Q: The target is the response regulator UvrY: MIKIGIVDDHAIVRSGLRQFFSDQVDLRVVGEAGSGREAIDLVRNVELDILVMDLSMPGQSGIDALAMIRAKAPDVGILILSGYPEEHYAVNLIRQGASGYLNKECDPSEIVDAIRVISLGKRYITASVAELLAQQLNRPHDVAAHEQLSEREF

The starting minibinder is: ENVYERMLAKYRAIDRGDAKKLKELFGQVEEAIQEIKESENPDEETEDQLLKLQYAASFSAEAAIRAQ

Predicted complex (target, then binder):
């Protein structure tokens, strides 16, 4: 049984996700939060395995909330849902310790698939996000080991 | 025509900025899902399709609110 917290500032979105997750026999929604502050309180007070968190909440950035939750509950897997079309936010969030990133407009069965992967202690990373992560490894000041390999081949 | 196709047609006809109608559709889809769950022979494929549509309506309603 995978214990899930849902974080989104709109109750109708939380209800839609709750309805979809409740149809899955291995998933249980154990708490909800409408803000990043409430999400931090949730992970402190409720035992949960996965937090499904909207990026765009009023009053704080998604990166700030992620960092605080990681500090308070390092064993909780965090799946980010975002309405933003740009996958560069995903790279920063994955580097900060998010377990996965999905667009809110995706098929919600993909959200369930990501939850199951993350519950096994893995990251859920799409091919497009993986390619962007690899591009950051190739930047000169960020990739000392990569530079060493290039020098040997030359 | 099945209930999913009717609800999908309603969803497609709603102005993407009309949060009120999108919220109303969310509730109508919820009722349809419950009717399937209570039927003698629940159609799991139609239920799954309606659950996905319900999520889409919830996101579309949120997007309509943010655009205001």
């Amino acid at each position: 049984m995978i214990k899930i917290g849902i974080v989104d500032d709109h109750a109708i979105v939380r209800s839609g996700l709750r309805q979809f997750f409740s149809d899955q026999v291995d998933l249980r929604v154990v708490g909800e939060a409408g803000s990043g502050r409430e999400a931090i309180d949730l992970v402190r007070n409720v035992e949960l395995d996965i937090l499904v968190m909207d990026l765009s909440m009023p009053g704080q950035s998604g990166i700030d909330a992620l960092a605080m939750i990681r500090a308070k509950a390092p064993d909780v897997g965090i799946l980010i849902l975002s309405g933003y079309p740009e996958e560069h936010y995903a790279v920063n969030l994955i580097r900060q310790g998010a377990s996965g990133y999905l667009n809110k407009e995706c098929d919600p069965s993909e959200i369930v698939d990501a939850i199951r992967v993350i519950s096994l202690g893995k990251r859920y990373i799409t091919a497009s996000v993986a390619e962007l992560l690899a591009q950051q490894l190739n930047r000169p000041h960020d990739v000392a080991a990569h530079e060493q390999l290039s020098e040997r081949e030359f | 025509e099945n209930v999913y196709e009717r609800m999908l047609a309603k969803y497609r006809a709603i102005d993407r900025g009309d949060a009120k109608k999108l919220k109303e559709l969310f509730g109508q889809v919820e009722e349809a899902i419950q009717e399937i769950k209570e039927s003698e022979n629940p159609d799991e494929e139609t239920e799954d399709q309606l659950l996905k549509l319900q999520y889409a309506a919830s996101f579309s309603a949120e997007a309509a609110i943010r655009a205001q």

A: All structures and binding outcomes here are computed, and none is measured.

Q: What does the binder replacement S58A do?

A: The calculation strongly disfavors it. S58, on the binder's third helix, rests against target I12, and with alanine the binder has no reliable placement. That contact does not explain why losing a hydroxyl costs so much.

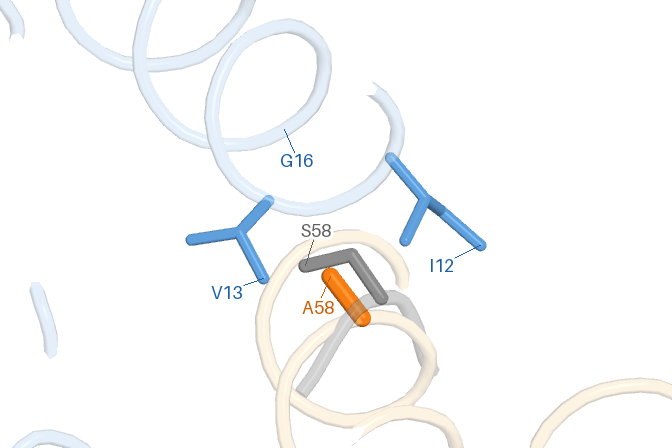
S58A beside target I12, V13 and G16, with the old side chain gray, the new one orange and target residues blue. Here and below, any dashes link polar atoms that lie close in one sampled model; the text follows the consensus of the predictions, so the two can differ.

Q: With the starting design as the template, how does L51G fare?

A: Predicted affinity is much lower. The third-helix leucine lies against Q19, F20 and D23 on a target helix, and the variant's binding position is uncertain. Glycine removes that nonpolar surface and may also loosen the binder's helix.

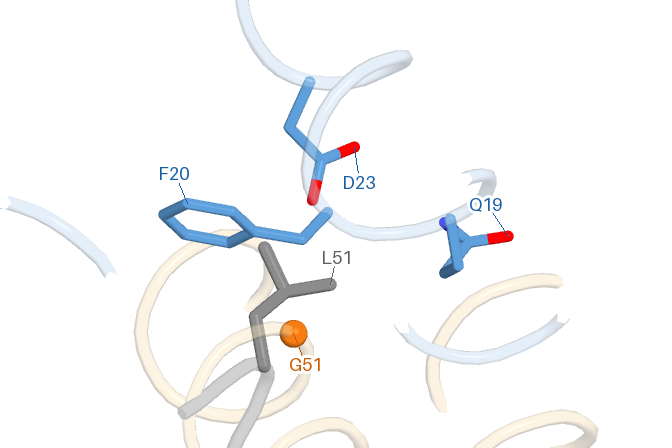
L51G with target Q19, F20 and D23.

Q: And E30Q/E47K?

A: The modelled interaction gets far weaker. Binder E30, on the second helix, hydrogen-bonds to target Q19, while E47, on the third, sits near the like-charged target D23. Lysine should suit that acid, but no dependable complex emerges, and the two effects cannot be separated.

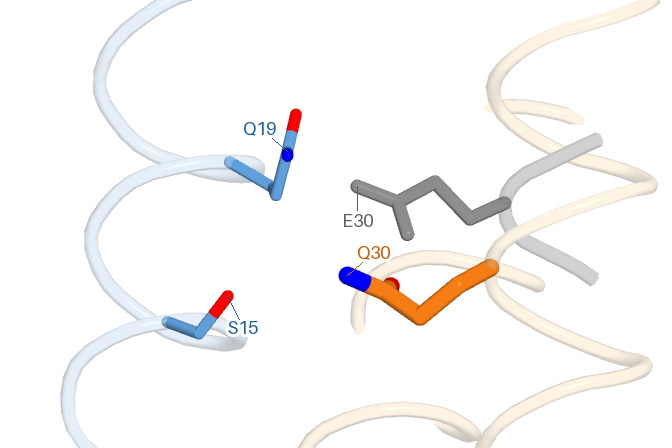
E30Q laid onto the template's pose, with target S15 and Q19.

Q: What about F26V/K52N?

A: This pair is heavily disfavored by the calculation. F26, on the binder's second helix, covers target I12, S15 and G16. K52, on the third, lies along target F20 and P108 and forms a salt bridge with D107. The variant cannot be placed with confidence, perhaps because valine covers less, asparagine lacks the charge, or both.

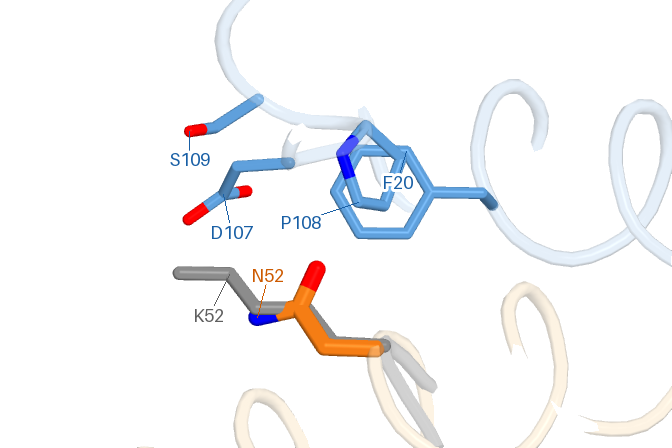
K52N overlaid on the template's pose, with target F20, D107, P108 and S109.

Q: What happens with F59V?

A: Predicted affinity is much higher, and this becomes the template. The third-helix phenylalanine touches target loop residues K104 and E105, whereas valine keeps only K104. Binder S58 also gains contact with target V13, suggesting that the smaller side chain lets the helix settle more snugly.

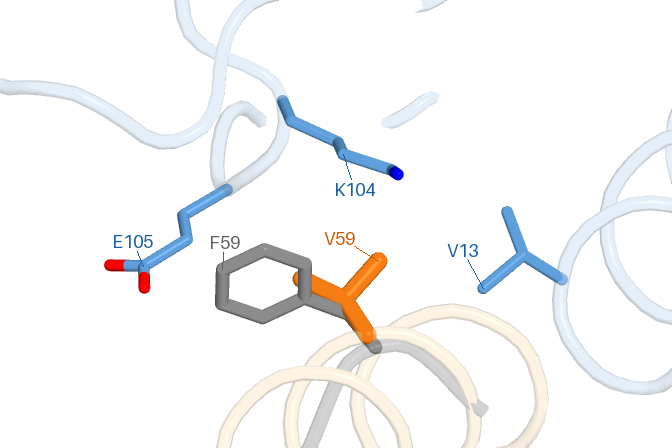
F59V with target V13, K104 and E105.

Q: How does S58A fare on this template?

A: The modelled interaction becomes much weaker. Serine touches target I12 and V13, but alanine reaches only I12. Binder K23 loses target I12, and F26 loses I12 and S15. Meanwhile binder Y4 meets target D107, and Y11 and R16 meet E105, the arginine through a salt bridge. The binder seems to tip from the target's helix toward its loop.

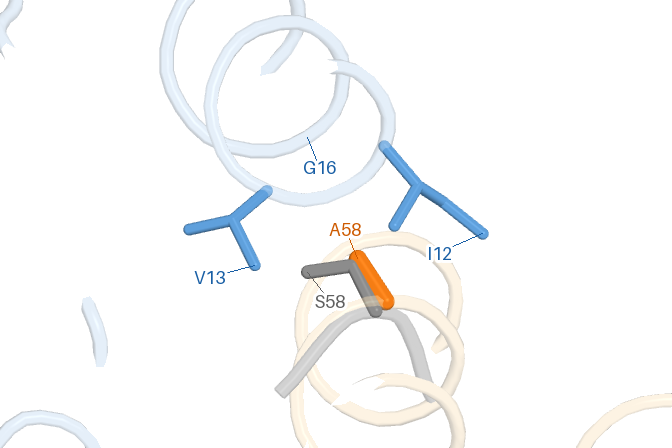
S58A with target I12, V13 and G16.

Q: What does E62D do?

A: It lowers predicted affinity. E62, on the binder's third helix, touches target V13, hydrogen-bonds to H10 and pairs with K104, close to the acidic D8, D9 and D54. Aspartate keeps all of these except the closeness to D9. Elsewhere, binder K23 and S58 lose target I12 and V13 respectively, while binder Q54, Y55 and V59 gain target Q19, G16 and E105. The shorter acid may shift the helix to reach its partners.

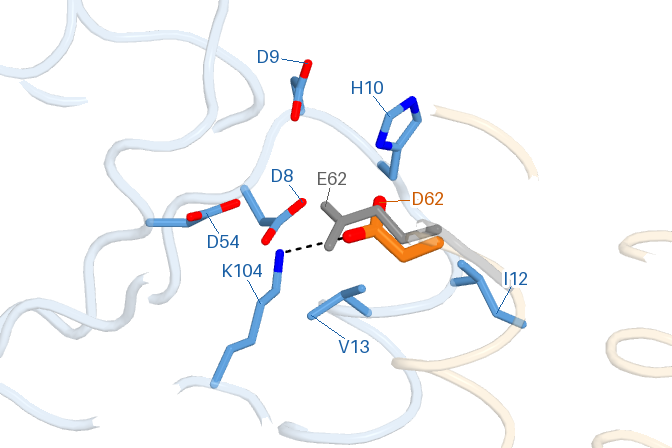
E62D among target D8, D9, H10, I12, V13, D54 and K104.

Q: And the trial with E47L/K52G?

A: The calculation disfavors it by a wide margin. Leucine removes the repulsion with target D23 but finds no lasting partner. Glycine gives up the lysine's hold on target F20, D107 and P108, and the binder sits differently, with G52 just grazing target H10, I12 and V13. Losing the lysine is a plausible cause, though it is not isolated.

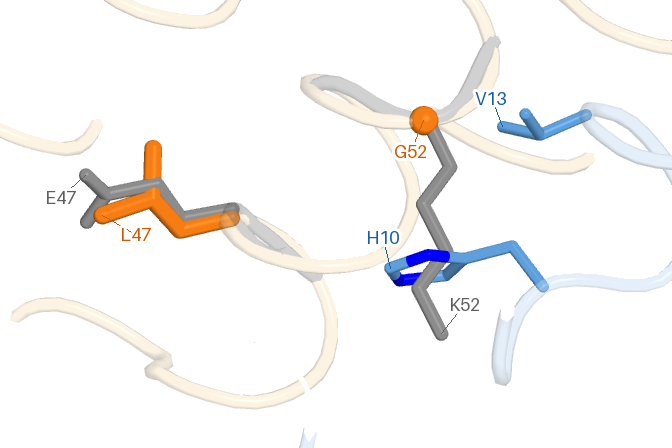
E47L/K52G, with the old binder laid onto the new pose beside target H10 and V13.

Q: How about E30L/E62L?

A: Predicted affinity falls sharply. Leucines can supply neither E30's hydrogen bond to target Q19 nor E62's polar links to target H10 and K104, and no clear binding arrangement is found. A greasy side chain may be unwelcome among the charges around position 62, but either replacement could be responsible.

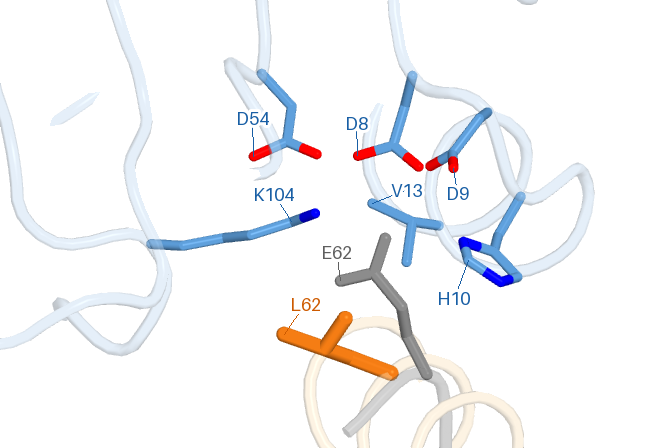
E62L laid onto the template's pose, with target D8, D9, H10, V13, D54 and K104.

Q: What comes of S58A/I65M?

A: The result is a far weaker modelled interaction. Binder I65, late in the third helix, leans on target H10, which methionine only brushes. A58 again loses target V13, and the other contacts shift toward target E105 and D107 as with S58A alone. The alanine may therefore be enough to explain the loss.

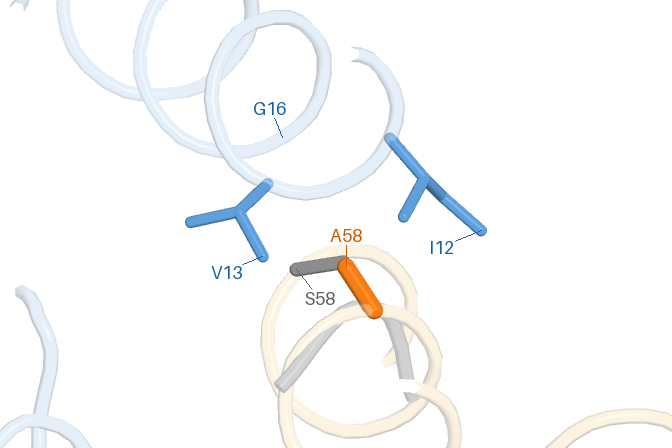
S58A near target I12, V13 and G16.

Q: What does Q54N change?

A: Predicted affinity stays about the same, and the template is kept. Either amide at this third-helix position only skims target Q19, so shortening it probably sacrifices little.

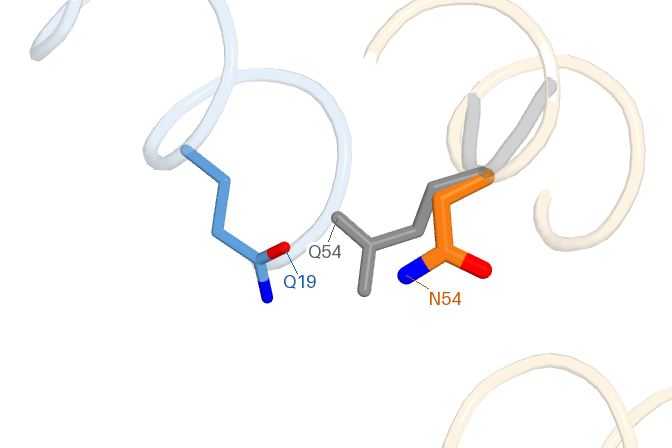
Q54N beside target Q19.

Q: And F26H/Y55E?

A: The pair is strongly disfavored by the calculation. Y55, on the binder's third helix, nestles against target L17, P108 and I111 and hydrogen-bonds to the backbone of K104. Glutamate would bring charge into that nonpolar patch, while histidine offers target I12, S15 and G16 a more polar ring than F26. Both may contribute, and the variant's placement is unresolved.

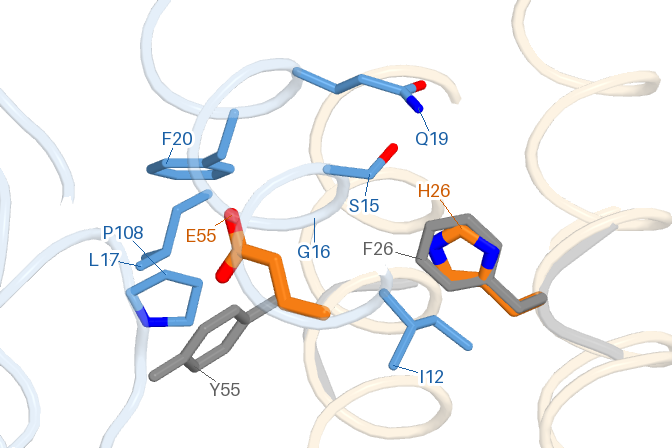
F26H/Y55E overlaid on the template's pose, with target I12, S15, G16, L17, Q19, F20 and P108.

Q: How does V59W/R66S fare?

A: The modelled interaction gets much weaker. R66, near the end of the binder's third helix, forms salt bridges with target D9 and D54, touches H10 and hydrogen-bonds to S56. Serine is uncharged and much shorter, and tryptophan may crowd target K104. Without a trustworthy structure or separate variants, neither takes the blame alone.

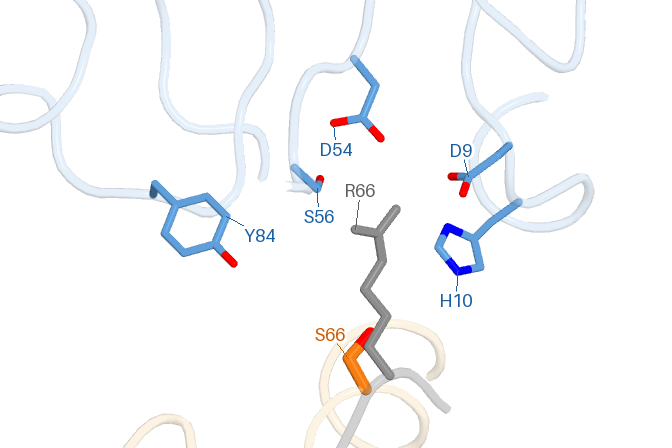
R66S with target D9, H10, D54, S56 and Y84.

Q: What about F26R/Y55E?

A: Predicted affinity is far lower. Both binder aromatics become charged, and no convincing complex results. The surfaces they cover, around target I12 and G16 and around L17, P108 and I111, probably offer little to repay stripping water from a charge.

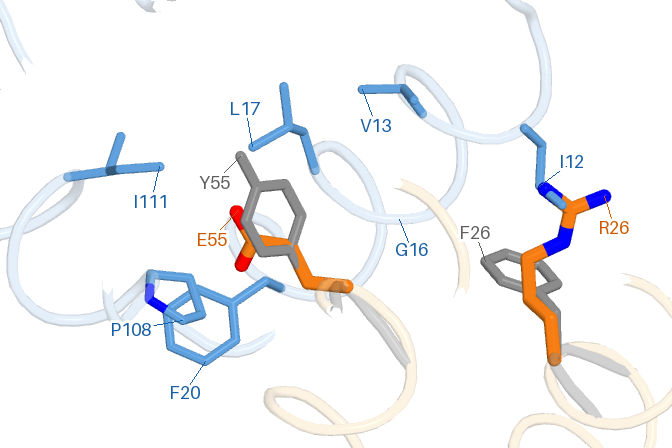
F26R/Y55E laid onto the template's pose, with target I12, V13, G16, L17, F20, P108 and I111.

Q: What happens with E47K/S58A?

A: The calculation favors it, and both replacements enter the template. K47 turns repulsion from target D23 into a salt bridge, although binder E44 now lies near that acid too. A58 here keeps both target I12 and V13. Since S58A alone is strongly disfavored on the same template, the lysine makes the difference, perhaps by holding the helix in place. Its earlier pairing with E30Q, with F59 still present, shows that it does not guarantee a gain.

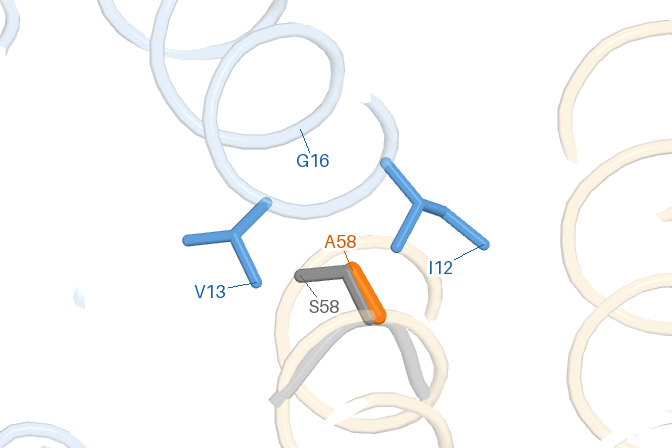
S58A alongside target I12, V13 and G16.

Q: And D48T/E62S?

A: The modelled interaction gets stronger, and both are carried forward. D48, on the binder's third helix, sits near the like-charged target D23, whereas neutral threonine lightly touches F20 and D23. S62 gives up target V13 and the K104 salt bridge, but keeps the hydrogen bond to H10 and brings no charge near D8, D9 and D54. Reduced repulsion probably outweighs the losses, though neither replacement is isolated.

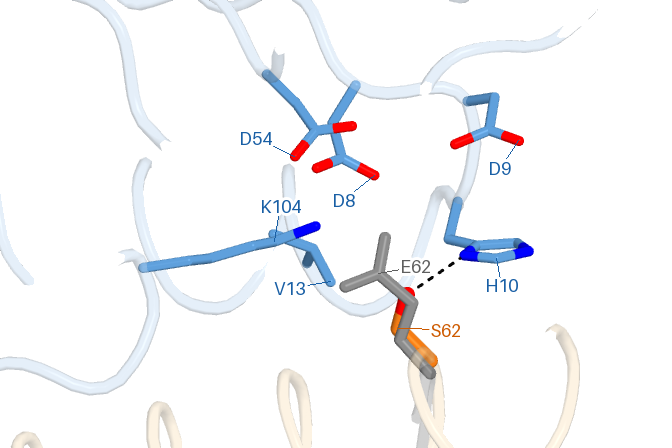
E62S among target D8, D9, H10, V13, D54 and K104.

Q: Which design is best overall?

A: The one carrying E47K/D48T/S58A/F59V/E62S, whose predicted affinity is far higher than the start's: ENVYERMLAKYRAIDRGDAKKLKELFGQVEEAIQEIKESENPDEETKTQLLKLQYAAAVSASAAIRAQ

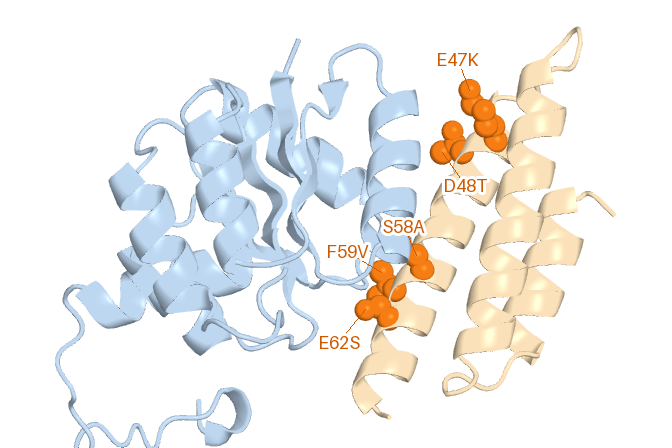
The whole final complex, with the target pale blue, the binder pale orange and side chains that differ from the start as orange spheres.

Q: What does this target want from a binder?

A: The predictions favor a nonpolar center: binder F26 over target I12 and G16, L51 against F20, and Y55 against L17, P108 and I111. Variants that shrink these or make them polar or charged fare badly, though only L51 is changed alone.

Around that center, they favor positive side chains facing target acids: binder K47 at D23, K52 at D107, and R66 at D9 and D54. Binder E30 keeps a hydrogen bond to target Q19, and I65 rests on H10. Small, neutral polar residues are preferred jointly at binder 48 and 62, and valine over phenylalanine at 59. Position 58 takes serine, with alanine favored only alongside K47.

The calculations argue against glycine in the contact helix, bulky rings at 59, charges on the nonpolar patches and binder acids facing the target's aspartates.